Designing a nanobody against arsenate reductase

Target, arsenate reductase: MRKFYYLSSCDTCQKIMKTLDLPKDVELIDIKQTNIDAKTLDWLKEKVGSYEGMFSKRAMKFRSQGLHEMNLTEADYRKYMLEEYTFLKRPFVIYDEHVWIGNAKKEVESAREFFAKNK

Starting nanobody, numbered sequentially along the chain: EVQLVESGGGLVQPGGSLRLSCAASGFTFSDYDMYWVRQAPGKGLEWVATIDWKGIKKYYVDSVKGRFTISRDNAKKSLYLQMNSLRAEDTAVYYCARENIDGSDDDDDELENLYRGQGTLVTVSS

In silico complex, binder last:
């Protein structure tokens, strides 16, 4: 329940990891080596409210596979994220019941404030 | 630090062939999916082809399927586009591109966020 999903080659993910100063019991998971599993993704969907909210439309495979022209359902977003790690927003920060998804400034600042208060 | 240098463009007759090359430096080439994008005169960027980091999965825009082949050589840090049966509508500046994995979730424009080189001009004309 304490996990950080990221890409080790992503400078933004590395900067966020530093900014958050994560507790040492948070497991670091490189999504290129180990993609997110269905159980964890489904649990996150219940916290976030949608699979689409965790899906990266910035991935060029979104265009390459023609998905940008389709009306995708929640089941579709779930399927593609389990098949291809580039469809995940990054990072995913899980700390007990708290979840932060992606690198938007407001999301990162919310996580930073949480970890600063709970040191 | 990321550098992509395209070459192999030129003037060719309809039905002709060209092979584009891209030399990559400043990053671990074998870790990244790679792309060709193009820009016809007076038009926006168009995605042309994708090859995954292993060189296994390849995707093409419909207008070039069966005519263009993307390939890569990870040992030489090079990306290629073999273009056969060229048509006038293929006239464009062609860019070698790498995904910007550092892109912001606050910005949704995937084509404009790519790292790309200066491009190489392909002109298909009688």
């Amino acid at each position: 329940m304490r996990k950080f999903y990221y890409l080790s080659s992503c400078d933004t993910c590395q900067k966020i990891m530093k900014t958050l100063d994560l507790p040492k019991d948070v497991e670091l998971i490189d999504i290129k080596q180990t993609n997110i599993d269905a159980k964890t993704l489904d649990w996150l969907k219940e916290k976030v409210g949608s699979y689409e909210g965790m899906f990266s439309k910035r991935a060029m495979k979104f265009r390459s596979q023609g998905l940008h022209e389709m009306n995708l359902t929640e089941a579709d977003y779930r399927k593609y994220m389990l098949e291809e790690y580039t469809f995940l927003k990054r990072p995913f920060v899980i700390y007990d019941e708290h979840v932060w998804i992606g690198n938007a400034k407001k999301e990162v600042e919310s996580a930073r404030e949480f970890f600063a208060k709970n040191k | 630090e990321v550098q992509l240098v395209e070459s192999g463009g030129g003037l060719v007759q309809p039905g002709g062939s060209l092979r584009l090359s891209c030399a990559a430096s400043g990053f671990t080439f074998s870790d990244y999916d790679m792309y060709w994008v193009r820009q016809a005169p007076g038009k926006g960027l168009e995605w042309v082809a994708t090859i995954d980091w292993k060189g296994i999965k390849k995707y093409y825009v419909d207008s070039v399927k069966g005519r263009f082949t993307i390939s890569r050589d990870n040992a030489k840090k090079s990306l290629y586009l073999q273009m056969n049966s060229l048509r006038a509508e293929d006239t464009a500046v062609y860019y070698c591109a790498r995904e910007n994995i550092d892109g912001s979730d606050d910005d949704d424009d995937e084509l404009e966020n790519l790292y790309r080189g200066q491009g190489t001009l392909v002109t298909v004309s009688s």

All structures and binding effects described here are computed predictions that only experiments could confirm.

1. What happens when the binder receives the swaps Y35F in CDR1 and S104P in CDR3? Result: The pair is expected to help, and this candidate becomes the baseline. F35 rests against target M60 as the tyrosine did, while P104 makes a backbone hydrogen bond to target R58, which the serine only grazed. Binder E99 and N100 gain hydrogen bonds to target M60 and R58, though binder D105 loses its salt bridge to R58. A less polar ring may suit methionine, and proline may steady the loop, but their effects cannot be separated.

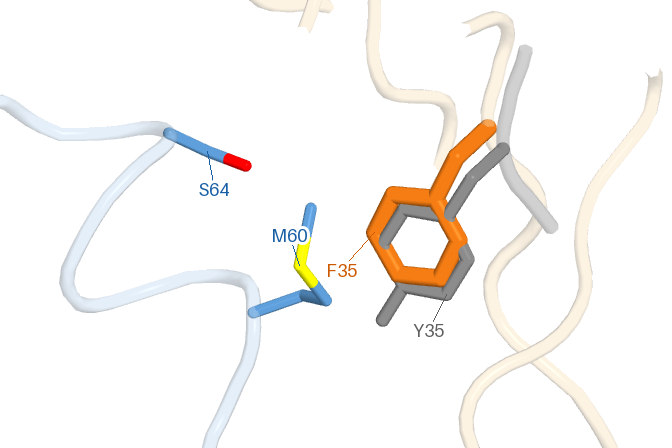
Y35F near target M60 and S64, with the old side chain gray, the new one orange and target residues blue. The close-ups each come from a single predicted structure, whose polar contacts are dashed; the description keeps to bonds found in a majority of the models.

2. How does the binder fare with Y59L in CDR2 plus P104D and D107L in CDR3? Result: These swaps are expected to hurt badly. No reliable bound arrangement emerges, so the new contacts are unknown. The candidate gives up both the ring lying against target S64 and Q65 and the loop's proline, and either loss could matter.

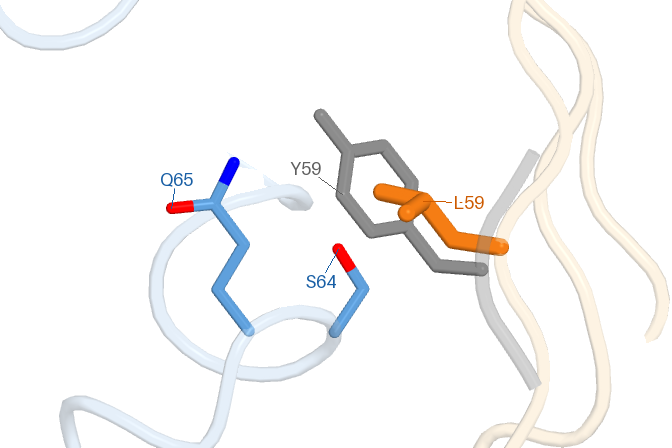
Y59L beside target S64 and Q65.

3. What do Y32F in CDR1 and E110P in CDR3 do? Result: They are expected to help, and both enter the baseline. Binder position 32 stays at the fringe, near target S9 and K32. P110 keeps the glutamate's packing against target R58 and M60 but gives up its salt bridge to R63. A stiffer, less polar loop may compensate, although the contacts show no clear gain.

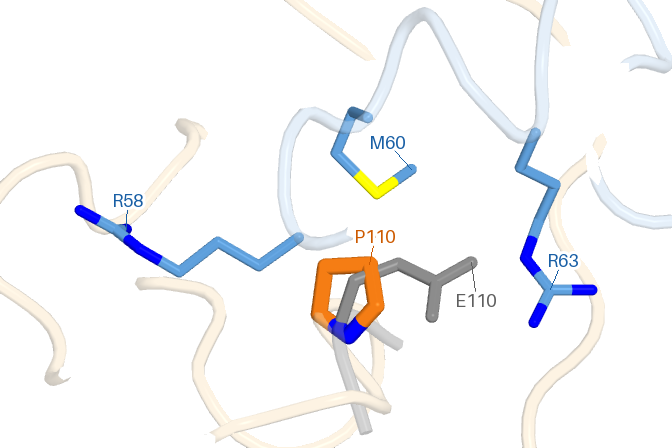
E110P with target R58, M60 and R63.

4. What if CDR3 takes G103Q and P104S? Result: Little change is expected, and the baseline stays. Q103 lies against target R58 where the glycine made a backbone hydrogen bond, and it keeps the bond to target N103. The backbones of binder S104 and D105 now bond to R58, so the rearrangement may amount to an even trade.

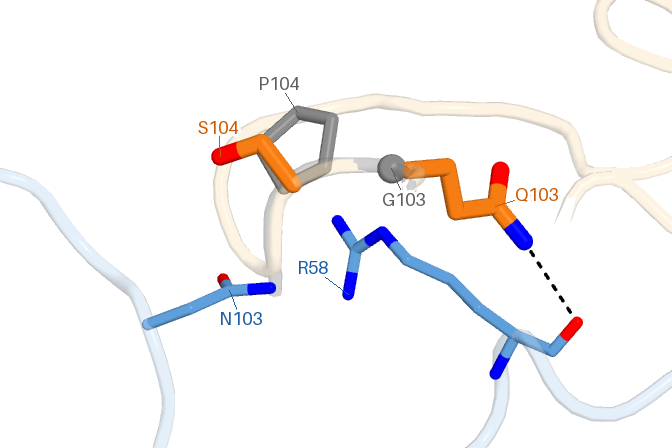
G103Q and P104S near target R58 and N103.

5. How do T50E and Y59G in CDR2 compare with the baseline? Result: This candidate is expected to hurt binding and is set aside. E50 still hydrogen bonds to target S64 and now reaches K61, but G59 has no side chain to cover target S64 and Q65. Binder D33 also loses its salt bridge to K61. The lost aromatic surface and ion pair are plausible costs.

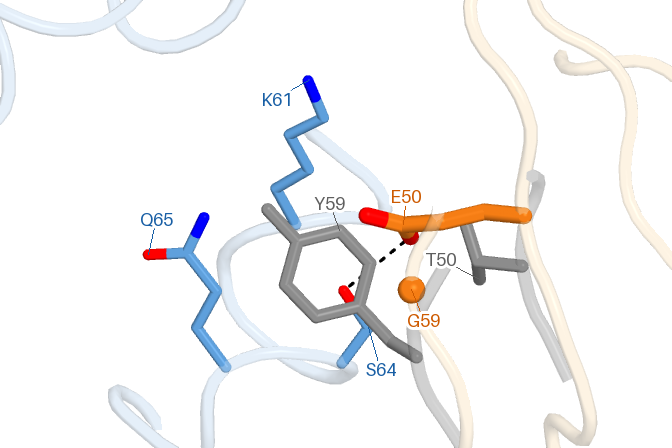
T50E and Y59G with target K61, S64 and Q65.

6. What follows from D33E in CDR1 together with D105T in CDR3? Result: The combination is expected to hurt greatly. E33 keeps the salt bridge to target K61, but its longer side chain brings negative charge close to target E84. T105 loses contact with target G102 and the side-chain hydrogen bond to the backbone of target N103. Repulsion and the missing bond may both contribute, along with lost CDR2 contacts to target S64.

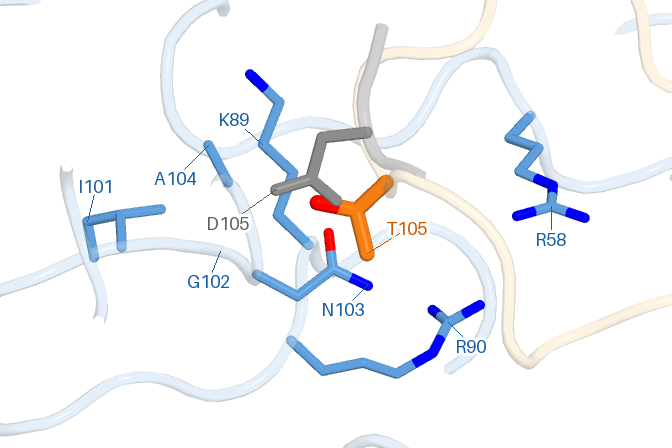
D105T among target residues including K89, G102, N103 and A104.

7. What happens if F35Y and P110E restore two starting residues? Result: Going back is expected to hurt. Y35 still touches target M60, and E110 recovers the salt bridge to target R63, so the contacts do not explain the decline. In general, an exposed ion pair can be worth little because both partners already interact well with water.

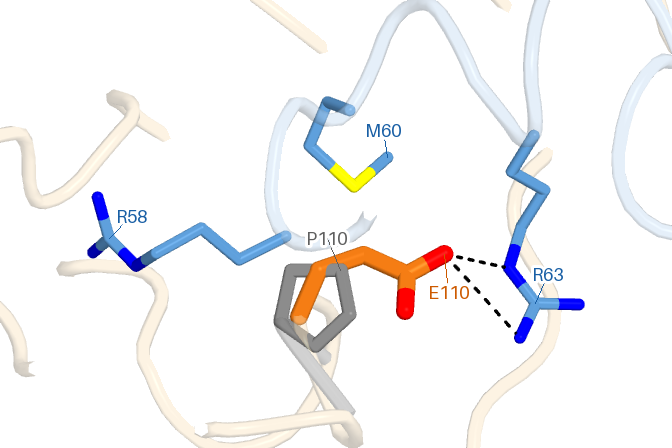
P110E beside target R58, M60 and R63.

8. How does F35Y fare alongside I101T and D108P in CDR3? Result: The three are expected to hurt. T101 trades packing against target S9 for a hydrogen bond to its backbone, and touches target L7 and C10. Y35 stays on target M60, and position 108 makes no lasting contact either way. Binder E99 loses its hold on M60, which may matter, as may the smaller hydrophobic surface at 101.

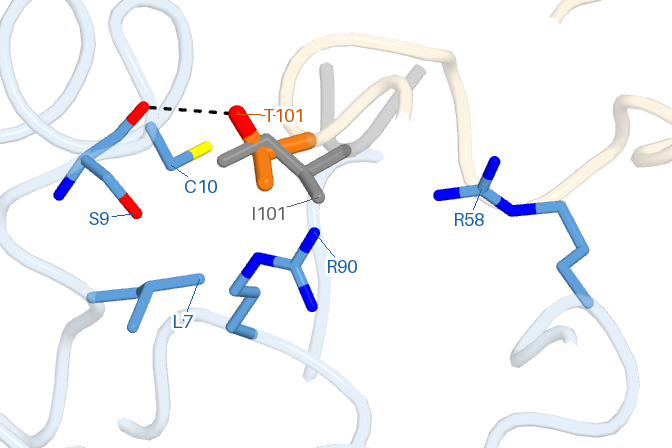
I101T with target L7, S9, C10, R58 and R90.

9. What is the effect of W53K in CDR2 and E99A in CDR3? Result: They are expected to hurt severely. The complex cannot be modelled with confidence, leaving only the old contacts as a guide. W53K puts a positive charge where a broad ring lay against target K32, itself positive. E99A removes the carboxylate that bonds to the backbone of target M60. Either could unsettle the interface.

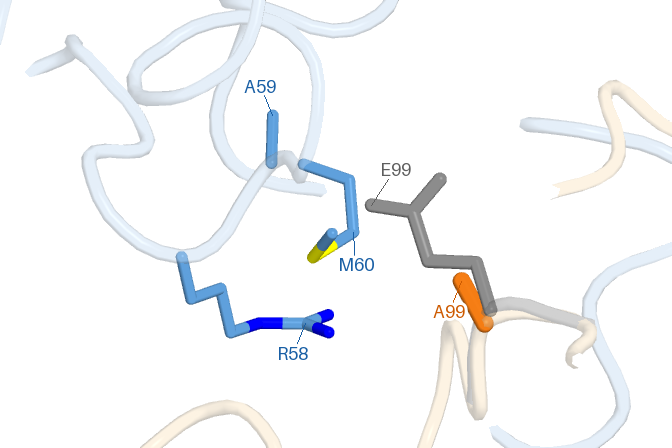
E99A, with the candidate laid onto the baseline's pose, near target R58, A59 and M60.

10. What about T50Y in CDR2 with I101N in CDR3? Result: This pairing is expected to hurt a great deal. The binder finds no dependable placement on the target. Tyrosine may be too large for the spot where threonine bonds to target S64, and asparagine lacks the hydrophobic surface that isoleucine offers target S9 and C10.

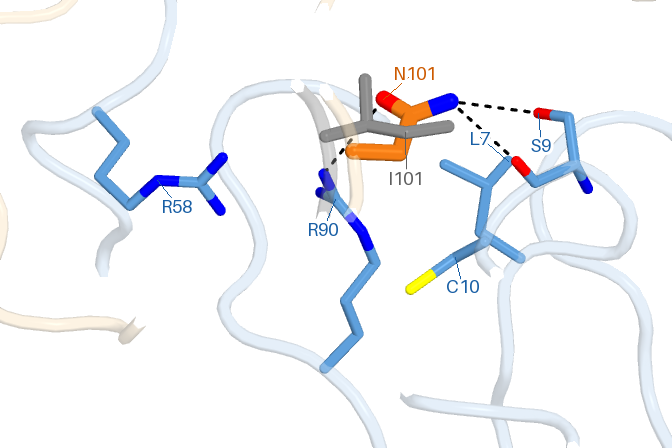
I101N near target L7, S9, C10, R58 and R90.

11. How does CDR3 respond to N100D, I101Y and L111Y? Result: Together they are expected to hurt. D100 keeps the backbone bond to target R58, Y101 adds packing against target L7 and R90, and Y111 stays on target M60 and R63. Elsewhere, however, binder T50 loses its hydrogen bond to target S64, and Y59 its packing there. The larger side chains may shift the binder at CDR2's expense.

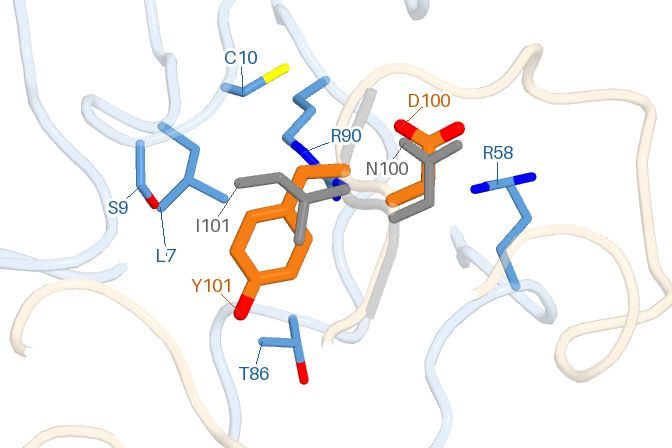
I101Y and N100D with target L7, S9, C10, R58, T86 and R90.

12. What comes of D108I, L111F and E112K in CDR3? Result: This set is expected to help and is carried forward as the baseline. I108 settles against target K57, where the aspartate had no stable contact, possibly using the lysine's hydrocarbon stem. F111 covers target M60 and R63 as leucine did, and position 112 stays clear of the target. Binder W47 and D107 gain hydrogen bonds to target S64 and R58, while some packing on M60 is lost. No single swap can take the credit.

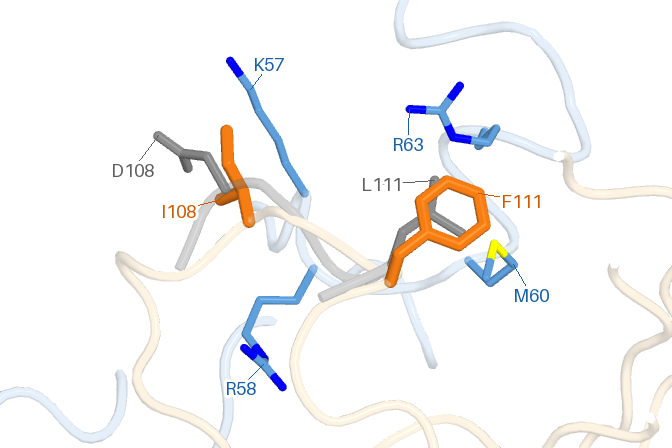
L111F and D108I beside target K57, R58, M60 and R63.

13. What if each CDR takes one swap, with F32S, T50D and G103F? Result: The candidate is expected to hurt binding sharply. Position 32 remains marginal, D50 keeps a hydrogen bond to target S64, and F103 adds packing against target R58. But binder W47 and Y59 lose their hydrogen bonds to target S64 and Q65, which suggests that disturbing this patch outweighs the CDR3 gains.

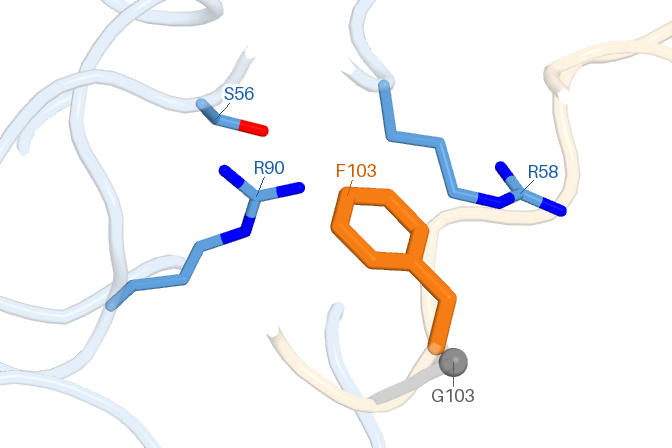
G103F near target S56, R58 and R90.

14. Where do F32H in CDR1 and P104L and I108Q in CDR3 lead? Result: They are expected to hurt substantially. H32 has no consistent partner, and Q108 stays against target K57 while adding hydrogen bonds to the backbones of target K57 and R58. Binder positions 104 and 107 lose their backbone bonds to R58, although G103 gains one. Loop shape may be involved, but candidate 4 tolerates losing the proline, so that alone is an incomplete explanation.

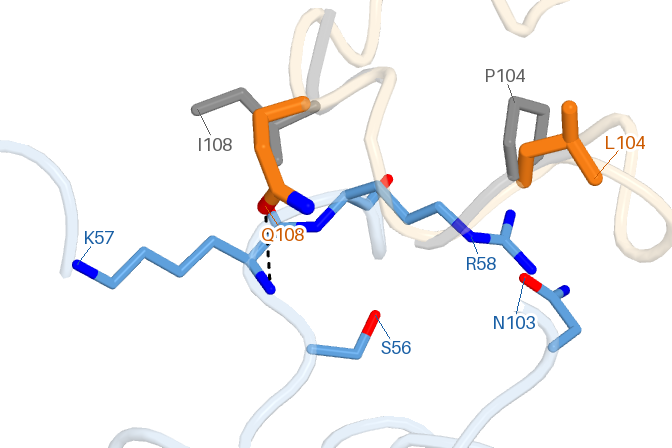
I108Q and P104L with target S56, K57, R58 and N103.

15. What does F35Y do when paired with D52Y in CDR2? Result: The two tyrosines are expected to hurt heavily. Y35 adds a hydrogen bond to target K61. Y52 presses against that lysine, which the aspartate only brushed, and bonds to target E84. Meanwhile binder W47 and T50 both lose their hydrogen bonds to target S64, so the added bulk may displace more useful contacts.

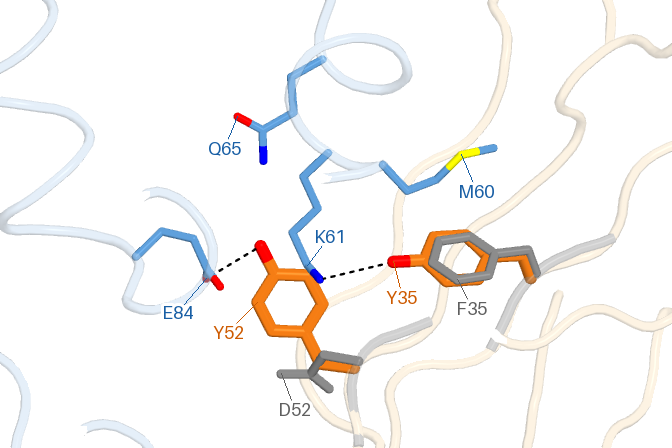
F35Y and D52Y among target M60, K61, Q65 and E84.

16. How do D31S in CDR1 and G103D in CDR3 play out? Result: These swaps are expected to hurt by a wide margin. S31 preserves the backbone bond to target K32. D103 forms a salt bridge with target R58, but binder P104 loses its backbone bond to that arginine. The new side chain may interfere with how the loop holds R58, though the contacts hardly explain so large a drop.

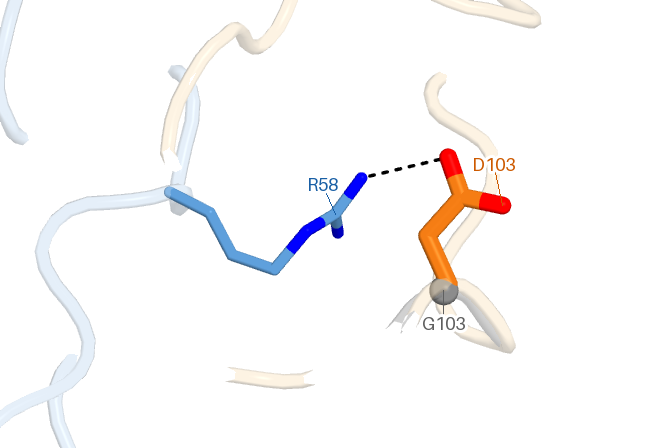
G103D beside target R58.

17. What happens with F35L in CDR1 and T50P and Y59I in CDR2? Result: The trio is expected to hurt, and the baseline stands. L35 still meets target M60, but P50 has no hydroxyl to bond to target S64, and I59 touches target K61 and S64 while leaving Q65. Binder W47 and E99 also lose hydrogen bonds. This patch seems to need polar groups as well as packing.

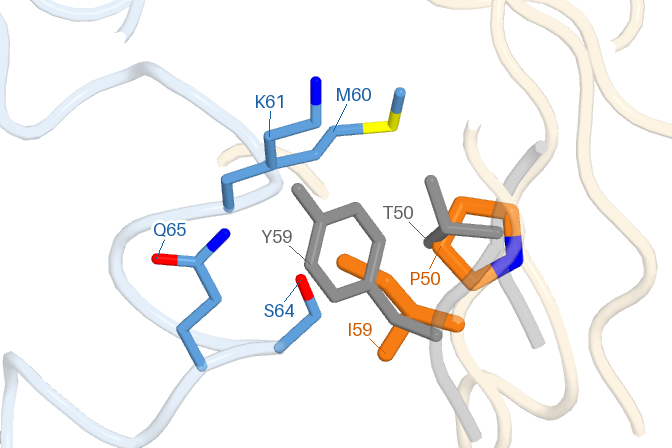
Y59I and T50P with target M60, K61, S64 and Q65.

The best design overall is candidate 12, which is predicted to bind far better than the starting nanobody. It carries Y32F, Y35F, S104P, D108I, E110P, L111F and E112K.

Final sequence: EVQLVESGGGLVQPGGSLRLSCAASGFTFSDFDMFWVRQAPGKGLEWVATIDWKGIKKYYVDSVKGRFTISRDNAKKSLYLQMNSLRAEDTAVYYCARENIDGPDDDIDPFKNLYRGQGTLVTVSS

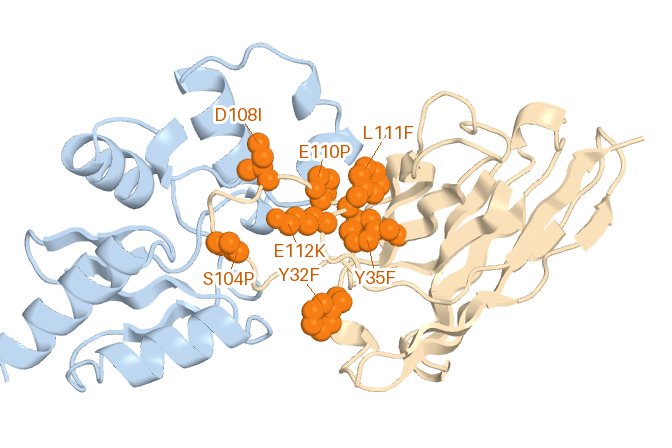
The whole final complex, with the target pale blue, the binder pale orange and side chains that differ from the start as orange spheres.

What does this target want from a binder? The predictions favor nonpolar side chains around target M60, supplied by binder F35, framework W47, P110 and F111, with I108 against target K57 nearby. At target S64 and Q65, they favor a small hydroxyl side chain at binder position 50 and rings that can hydrogen bond at 47 and 59. Binder W53 covers target K32 and Y85, while salt bridges join binder D33 to target K61 and binder K57 to target E84.

In CDR3, the favored design relies heavily on its backbone: N100, P104 and D107 bond to target R58, and G103 to target N103. The acidic side chains of binder E99, D102 and D105 bond to the target's backbone, and hydrophobic I101 lies against target S9 and C10.

The predictions argue against loosening the contacts at target S64, replacing binder T50, Y59 or I101, restoring tyrosine at 35, or bringing negative charge toward target E84. They also give little reason to chase extra salt bridges to target R58 or R63. Since every candidate combines swaps, these preferences are patterns across designs and do not establish the effect of any one residue.